Nanobody substitutions against a DJ-1/PfpI domain-containing protein

The target was a DJ-1/PfpI domain-containing protein from Bacteria candidate phyla.

Target sequence, possibly a single domain of the protein: MADFEVYVLFENLSTVGKYITNLYTADDISTHDLQLPSGSTTYTLPGASDADEKEAYLLKDIIVIPGLNNTLAMKYLEIWLNDKNSSDVVVLGVNTSTTVNRQFEKMEYIIGEGTPIKFKQK

Starting nanobody, numbered sequentially rather than by an antibody scheme: QVQLVESGGGLVQAGGSLRLSCAASGFTDDILYYYWYRQAPGKEREWVAAISVRLPRTEYADSVKGRFTISRDNAKNTVYLQMNSLKPEDTAVYYCYVLSRRDYWGQGTQVTVSA

Here is the predicted structure of the unmutated complex.
Amino acid sequence: MADFEVYVLFENLSTVGKYITNLYTADDISTHDLQLPSGSTTYTLPGASDADEKEAYLLKDIIVIPGLNNTLAMKYLEIWLNDKNSSDVVVLGVNTSTTVNRQFEKMEYIIGEGTPIKFKQK
Amino acid sequence: QVQLVESGGGLVQAGGSLRLSCAASGFTDDILYYYWYRQAPGKEREWVAAISVRLPRTEYADSVKGRFTISRDNAKNTVYLQMNSLKPEDTAVYYCYVLSRRDYWGQGTQVTVSA
Repeated sequence: MADFEVYVLFENLSTVGKYITNLYTADDISTHDLQLPSGSTTYTLPGASDADEKEAYLLKDIIVIPGLNNTLAMKYLEIWLNDKNSSDVVVLGVNTSTTVNRQFEKMEYIIGEGTPIKFKQK
Repeated sequence: QVQLVESGGGLVQAGGSLRLSCAASGFTDDILYYYWYRQAPGKEREWVAAISVRLPRTEYADSVKGRFTISRDNAKNTVYLQMNSLKPEDTAVYYCYVLSRRDYWGQGTQVTVSA
């Protein structure tokens, strides 16, 4: 069972109000790479139906729900694009008795289709 | 417009049961989590229970474990709180809290447990 859940919201820049919401988890504090339900640690955003057009997305929100025992609550979430650290981190709060959410509001990433995306806990 | 409609509160004797409901409507974003909170007179609002929309995960405050059960009907965007073996200490206004891209609070429903 996952010890915490991270919901990452991508807004499609071509379609106002259209979001993709991905759920990431980690089973163990030693596992730095967050996983999709498939077990994959890498995600790529879908492209447009027209092969000549490229979709772009805004990394809009990150919502963290801490684990049952709080032993795997993370302090940072690194954003990795094209297998490279973006140099930005999301600083996360921890609540030992309740669910805590954290919205990423300071900077908005624009990410094109086909860019490998990974999240690492620290 | 987002609306949360809470129902099922009332007056009950100790040892009795109540079932709270909170129906969510008007959401344009995915609902991620449902929560129940409660607030007794003169006290701070406290978390009671939570349920994930996407995972089979529920959590309960220690004070209600074994007596309360949270459940959901995703097709109806509705969360429930089954409250059994009620105690006078459970007397409070119970609030539905819905987590989506934004968070939303219900208006509350009064639960009163008499000795």

All structures and binding outcomes here were computed, and none has been measured.

Mutant 1. The substitution was D29→I in the binder's CDR1, where the aspartate only grazed target Y19. The result was a much worse predicted binder than the starting design. The model could not place the mutant with confidence, and the loss of so faint a contact did not explain why. The starting sequence remained the working design.

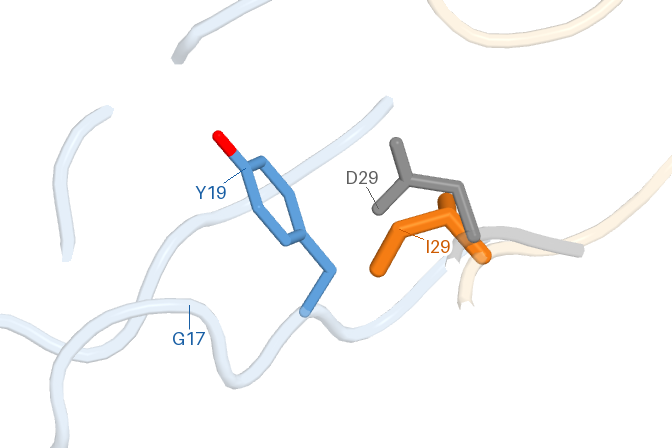
D29→I laid onto the earlier pose near target G17 and Y19, with the old side chain gray, the new one orange and target residues blue. These views use one predicted model apiece and draw its polar contacts as dashes; a bond that most other predictions lack is treated as absent in the text.

Mutant 2. Binder Y33, in CDR1, hydrogen-bonded to target E5 and packed against E5 and I65. With Y33→Q, binding to the target dropped, per model. Glutamine kept the hydrogen bond and the I65 contact but no longer packed on E5, and binder R57 lost its hydrogen bond to the backbone of target P66. A neutral amide was apparently an incomplete replacement for the aromatic ring, and tyrosine was kept.

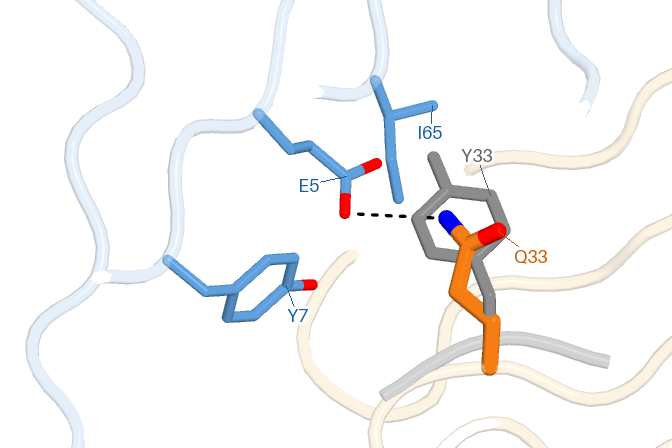
Y33→Q with target E5, Y7 and I65.

Mutant 3. R57→W replaced a CDR2 arginine that formed a salt bridge with target E5 and a hydrogen bond to the backbone of target P66. Predicted binding afterwards was much weaker, and no reliable pose emerged. Tryptophan is bulky and uncharged, so it probably could not stand in for a flexible cation that reached both an acid and a backbone carbonyl. R57 stayed.

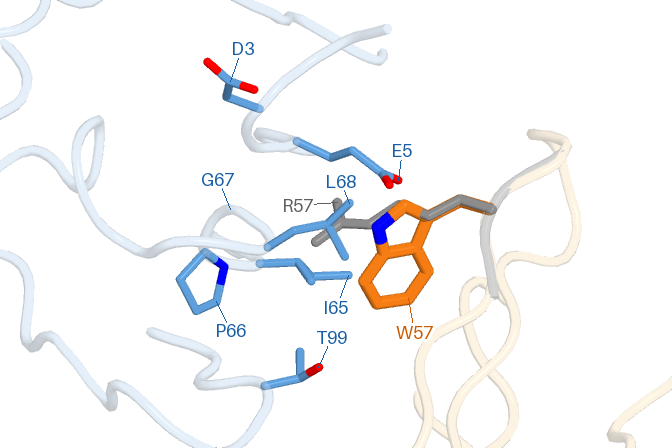
R57→W laid onto the earlier pose, with target residues including E5, P66 and G67.

Mutant 4. Y33→G removed the binder side chain that hydrogen-bonded to target E5 and lay against I65. This gave a far worse predicted binder, with no dependable placement on the target. Glycine could supply neither contact and may also have loosened CDR1. The substitution was discarded.

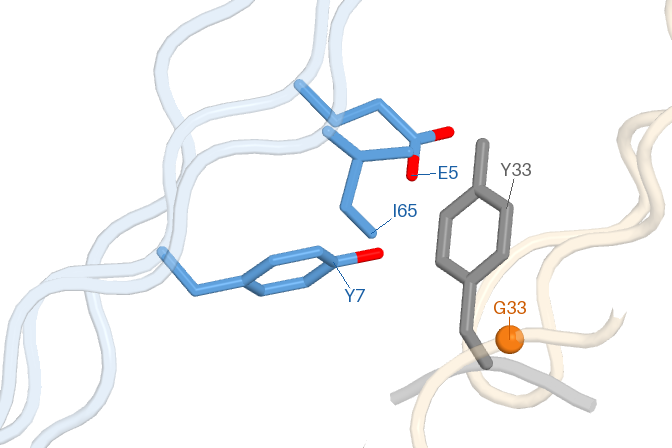
Y33→G with target E5, Y7 and I65.

Mutant 5. Binder S52, in CDR2, made only light contact with target E5 and Y7. With S52→D, binding fell steeply, per model, and the docking became uncertain. A larger side chain may not have fitted here, and a carboxylate beside E5 would probably have added repulsion. Serine was retained.

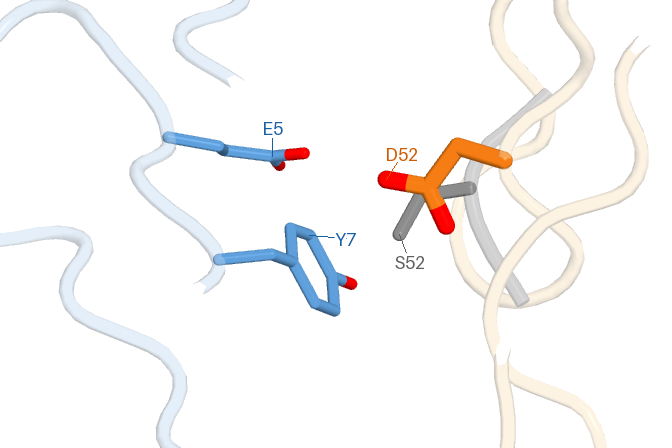
S52→D with target E5 and Y7.

Mutant 6. S100→D altered a CDR3 serine that just brushed target I63. Computed binding after the substitution was much weaker, and the model settled on no trustworthy arrangement. The serine's slight contact did not account for this, though the position may have needed a small side chain for CDR3 to keep its shape. The working design was unchanged.

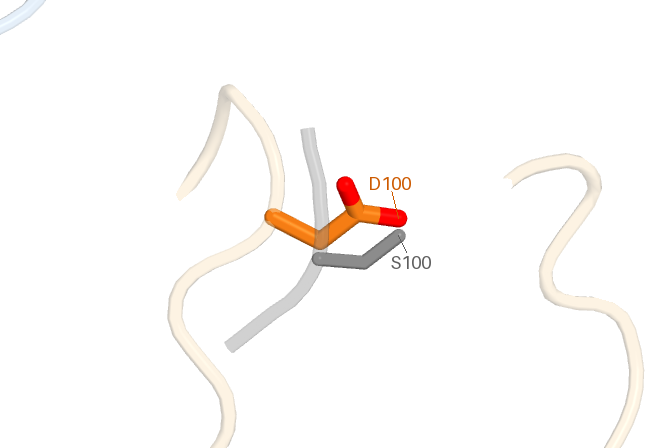
S100→D laid onto the earlier pose, with no target residue close enough to be drawn.

Mutant 7. R101→F replaced a CDR3 arginine that packed against target L9, Y19 and D61. The result was a better predicted binder. Phenylalanine gave up Y19, kept L9 and D61, and added Y7, T21 and I63, while its backbone hydrogen-bonded to the target's R102. This strand surface is largely nonpolar, so a ring probably covered it better than an arginine that had made no salt bridge even with D61. The mutant became the working design.

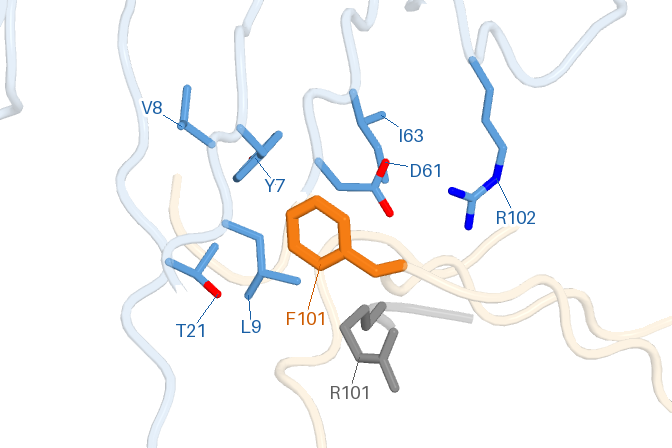
R101→F with target residues including Y7, L9, T21, D61 and I63.

Mutant 8. In the new working design, binder S100 lightly touched the target's I63 and R102. With S100→V, binding dropped sharply, per model. Valine made the same marginal contacts, while binder D30 lost a hydrogen bond to target T21. Since both an acidic and a nonpolar replacement had fared badly, the likelier cause was a disturbance of the loop that carried F101. Serine stayed.

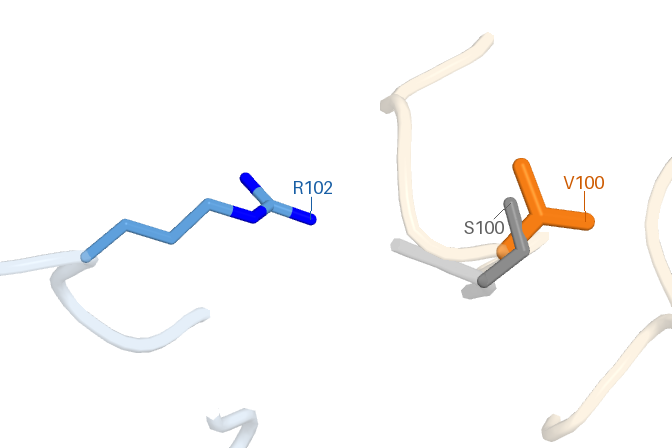
S100→V with the target's R102.

Mutant 9. Y33→V put a short, branched side chain in place of the binder tyrosine that engaged target E5 and I65. Predicted binding was far weaker, and the complex could not be modelled with confidence. Like glycine, valine lacked the length and polar tip to reach E5, which may be why both cost more than glutamine had. It was not carried forward.

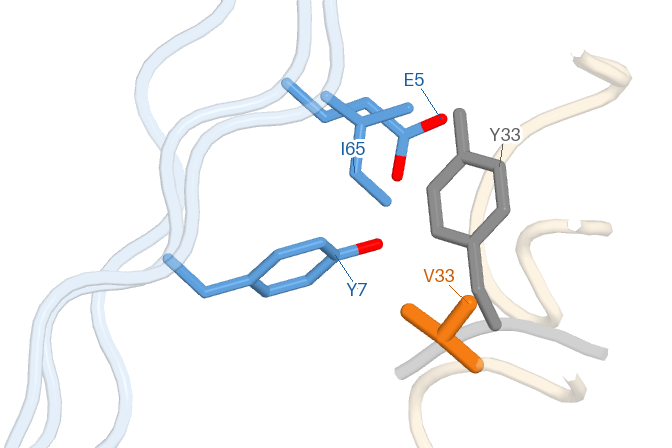
Y33→V with target E5, Y7 and I65.

Mutant 10. R54→N shortened a CDR2 residue that hydrogen-bonded to the backbone of target T21 and packed along T21 and L23. This made a worse predicted binder. Asparagine lost the hydrogen bond and only skimmed target Y7 and L23. The position seemed to prefer a long, positively charged side chain, and arginine was kept.

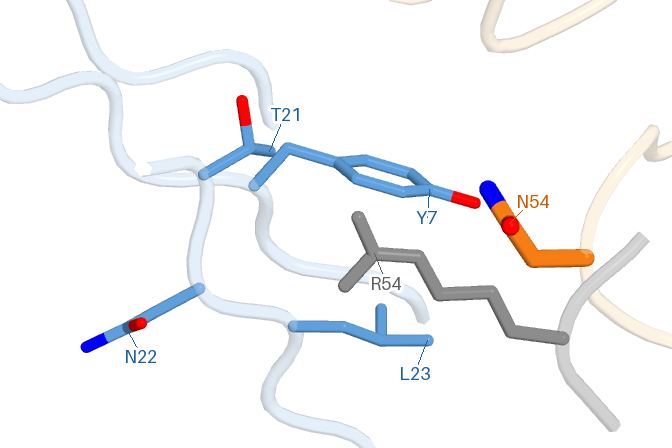
R54→N with target Y7, T21, N22 and L23.

Mutant 11. Binder S52 still sat at the margin of target E5 and Y7. With S52→R, binding fell a long way, per model. The arginine packed on E5 and formed a salt bridge with it, but binder R54 stopped packing on target T21 and binder L55 came off E5. Both charges had now done badly here, suggesting that anything much larger than serine crowded its CDR2 neighbours. The substitution was rejected.

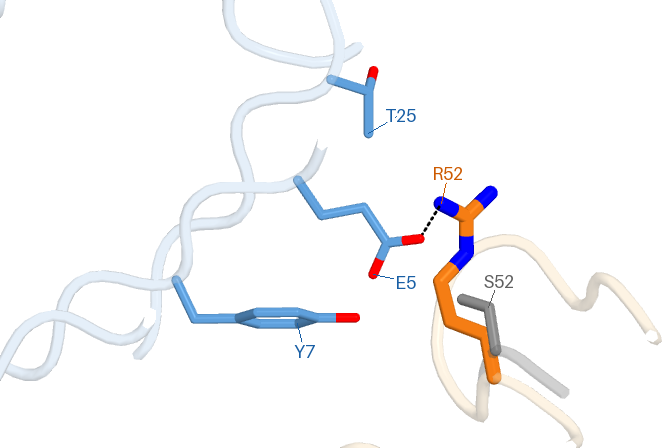
S52→R with target E5, Y7 and T25.

Mutant 12. Y35→F removed the hydroxyl from a CDR1 tyrosine that rested against target V100, in a loop. Modelled binding afterwards was weaker. Phenylalanine held no consistent contact with the target, although binder R57 picked up target M1. The hydroxyl may have helped seat the ring, but no hydrogen bond to the target was seen that would explain the loss. Y35 was retained.

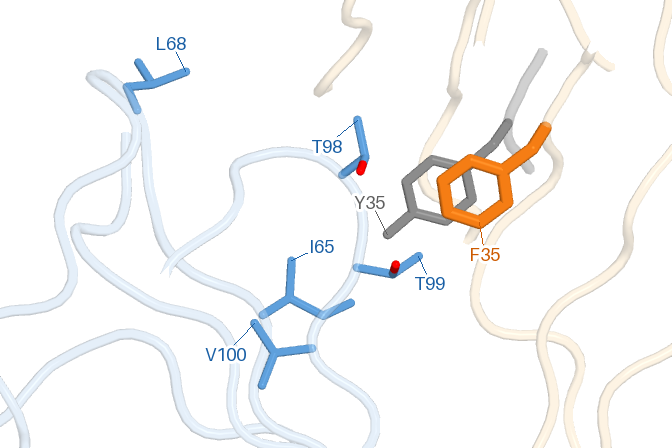
Y35→F with target residues including L68, T99 and V100.

Mutant 13. D29→I was made again, this time alongside binder F101, in a design where D29 had no stable contact with the target. The result was a better predicted binder. Isoleucine packed on target L9 and Y19, and F101 gained target V8. The only difference from mutant 1 was residue 101, so the effect depended on that position. Plausibly R101 had occupied the surface at L9 and Y19, whereas F101 left Y19 free for a nonpolar neighbour. D29→I + R101→F became the working design.

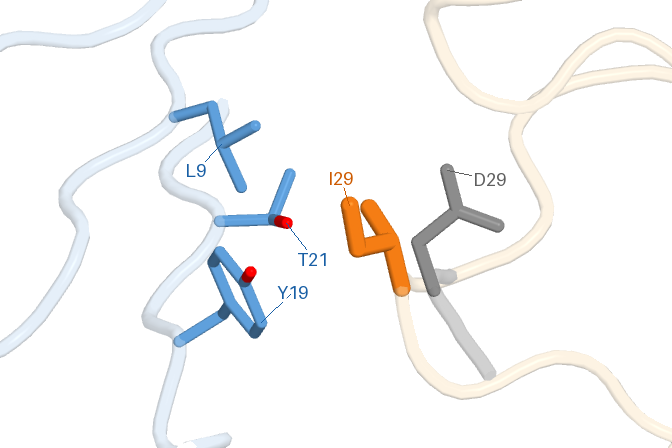
D29→I with target L9, Y19 and T21.

Mutant 14. Binder L55, in CDR2, lay against target E5 and L23. With L55→H, binding held about steady, per model. Histidine kept E5 and traded L23 for T25. Binder S52 gained hydrogen bonds to target E5 and Y7, and binder R57 to the backbone of target D3. Meanwhile binder R54, R57 and F101 lost packing on target T21, G67 and V8, respectively. The gains and losses appeared to cancel, and leucine stayed.

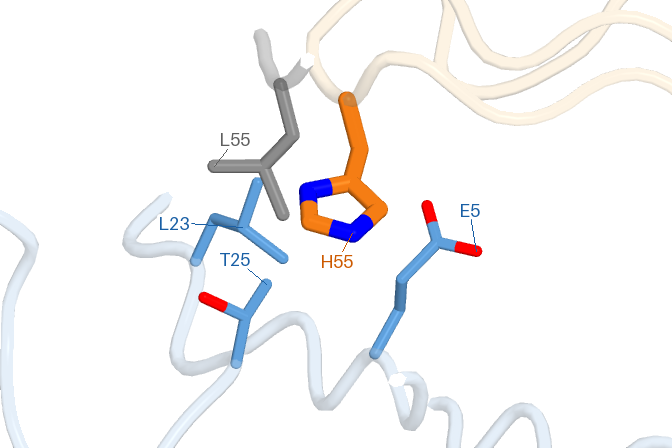
L55→H with target E5, L23 and T25.

Mutant 15. D30→G removed a CDR1 side chain that hydrogen-bonded to target T21 and packed against it. Predicted binding after this was weaker. Glycine made no lasting contact, and the losses spread: binder Y35 left target V100, binder R54 stopped packing on T21, and binder R57 lost its bond to the target's P66 backbone. The aspartate probably helped hold the binder in register, and it was kept.

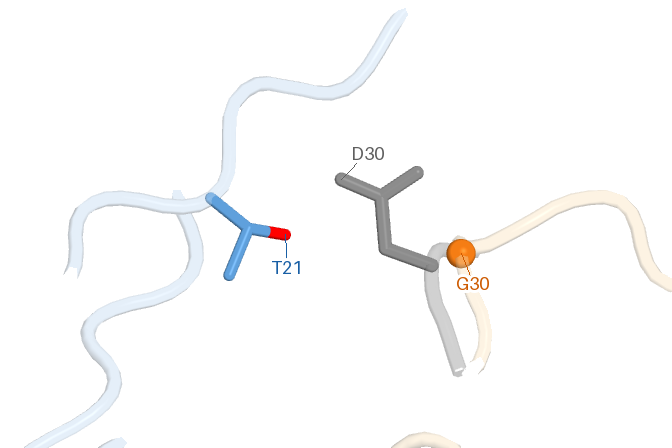
D30→G with target T21.

Mutant 16. Y33→K exchanged the binder tyrosine on target E5 and I65 for a long cation. There was essentially no change in predicted binding. Lysine formed a salt bridge with E5 but gave up the packing. Binder S52 gained a hydrogen bond to E5, framework W47 packed on target L68, and binder R57 shifted from target P66 and G67 to the backbone of D3. The charge pair perhaps made up for the missing ring, as glutamine's neutral bond had not in an earlier background. Y33 remained.

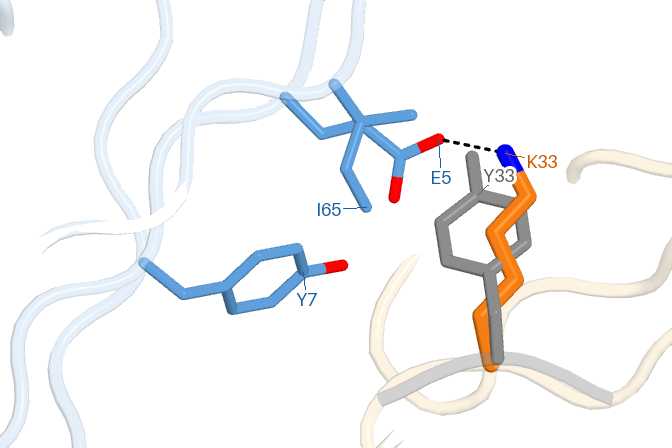
Y33→K with target E5, Y7 and I65.

Mutant 17. Binder R54 bonded to the backbone of target T21 and packed on T21 and L23. With R54→K, binding stayed roughly level, per model. Lysine only grazed target Y7, T21 and L23, and binder Y35 lost target V100. Asparagine had also lost the close contacts yet scored as a setback, so those contacts did not explain the difference; length or positive charge may have mattered more. Arginine was retained.

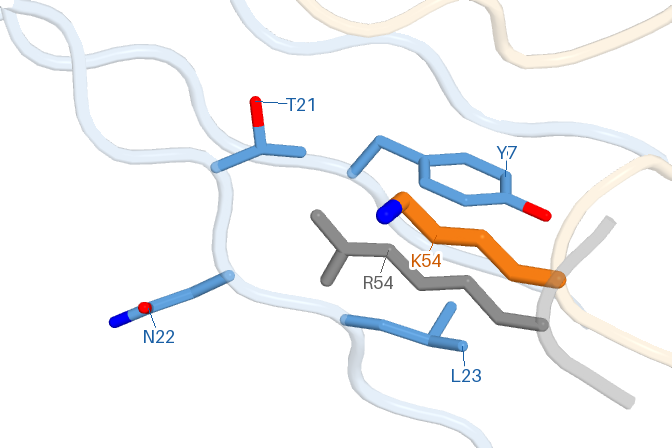
R54→K with target Y7, T21, N22 and L23.

Mutant 18. L55→F enlarged the binder leucine that touched target E5 and L23. Computed binding afterwards was about the same. Like histidine, phenylalanine packed on E5 and T25, and binder S52 hydrogen-bonded to target E5 and Y7. Binder R57 gained packing on E5 but lost target P66 and G67, and binder Y35 lost target V100. The position seemed to have room for a ring without profiting from one, so the working design stood.

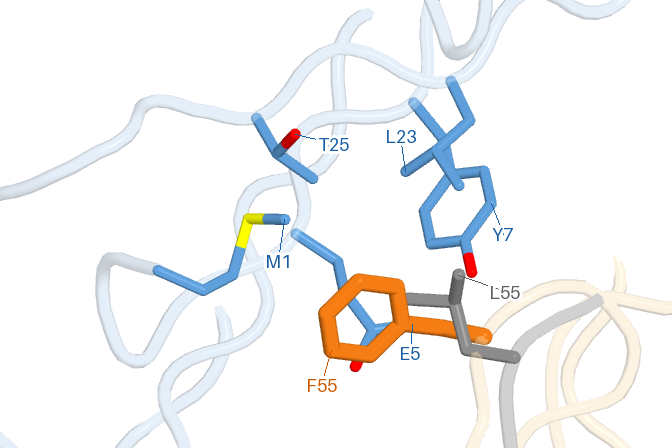
L55→F with target residues including E5, L23 and T25.

Mutant 19. L99→K replaced a CDR3 leucine that packed against target I63 and V100. This gave a much worse predicted binder, for which no convincing pose was found. Burying a charge against those nonpolar side chains was probably costly, and the target's nearby R102 may have repelled it. Leucine was kept.

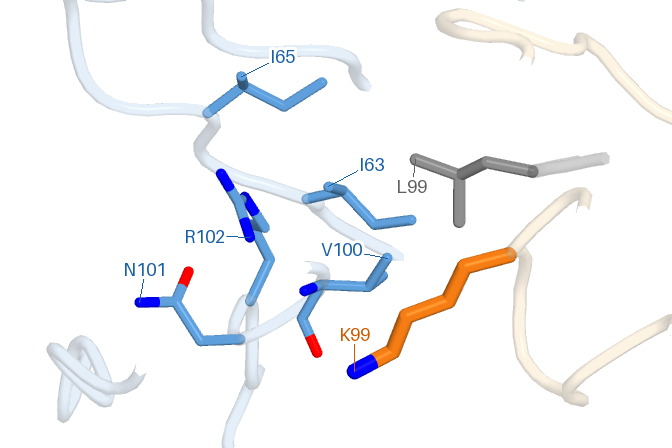
L99→K laid onto the earlier pose, with target residues including I63, V100 and R102.

The best design overall was mutant 13, carrying D29→I + R101→F. It was predicted to bind far better than the starting nanobody, although its modelled interface was only moderately confident.

Final sequence: QVQLVESGGGLVQAGGSLRLSCAASGFTIDILYYYWYRQAPGKEREWVAAISVRLPRTEYADSVKGRFTISRDNAKNTVYLQMNSLKPEDTAVYYCYVLSFRDYWGQGTQVTVSA

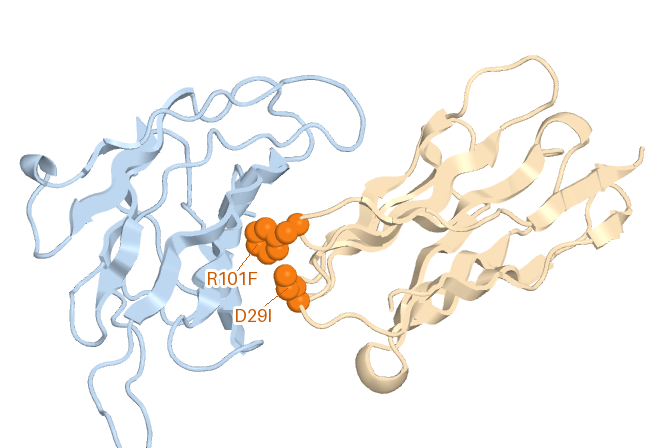
The whole final complex, with the target pale blue, the binder pale orange and the side chains that differ from the start as orange spheres.

Against this target, the predictions favored nonpolar cover for the strand surface around Y7, L9, Y19 and I63. Binder F101 supplied much of it, with L32 on target Y7 and L99 on target I63 and V100. Isoleucine at binder position 29 extended that cover to target Y19, but helped only with F101 in place.

The polar anchors were target E5 and T21. For E5, the predictions favored arginine at binder position 57 and a long hydrogen-bond donor at 33, either tyrosine or lysine. Near T21, they favored aspartate at binder position 30 and a long basic residue at 54. Tyrosine was preferred to phenylalanine at binder position 35, while 55 accepted leucine, histidine or phenylalanine.

The predictions argued against short side chains at binder positions 33 and 54, glycine at 30, tryptophan at 57 and lysine at 99. They also favored leaving binder S52 and S100 alone: although both hardly touched the target, every larger replacement tried was strongly disfavored, even one that added a salt bridge.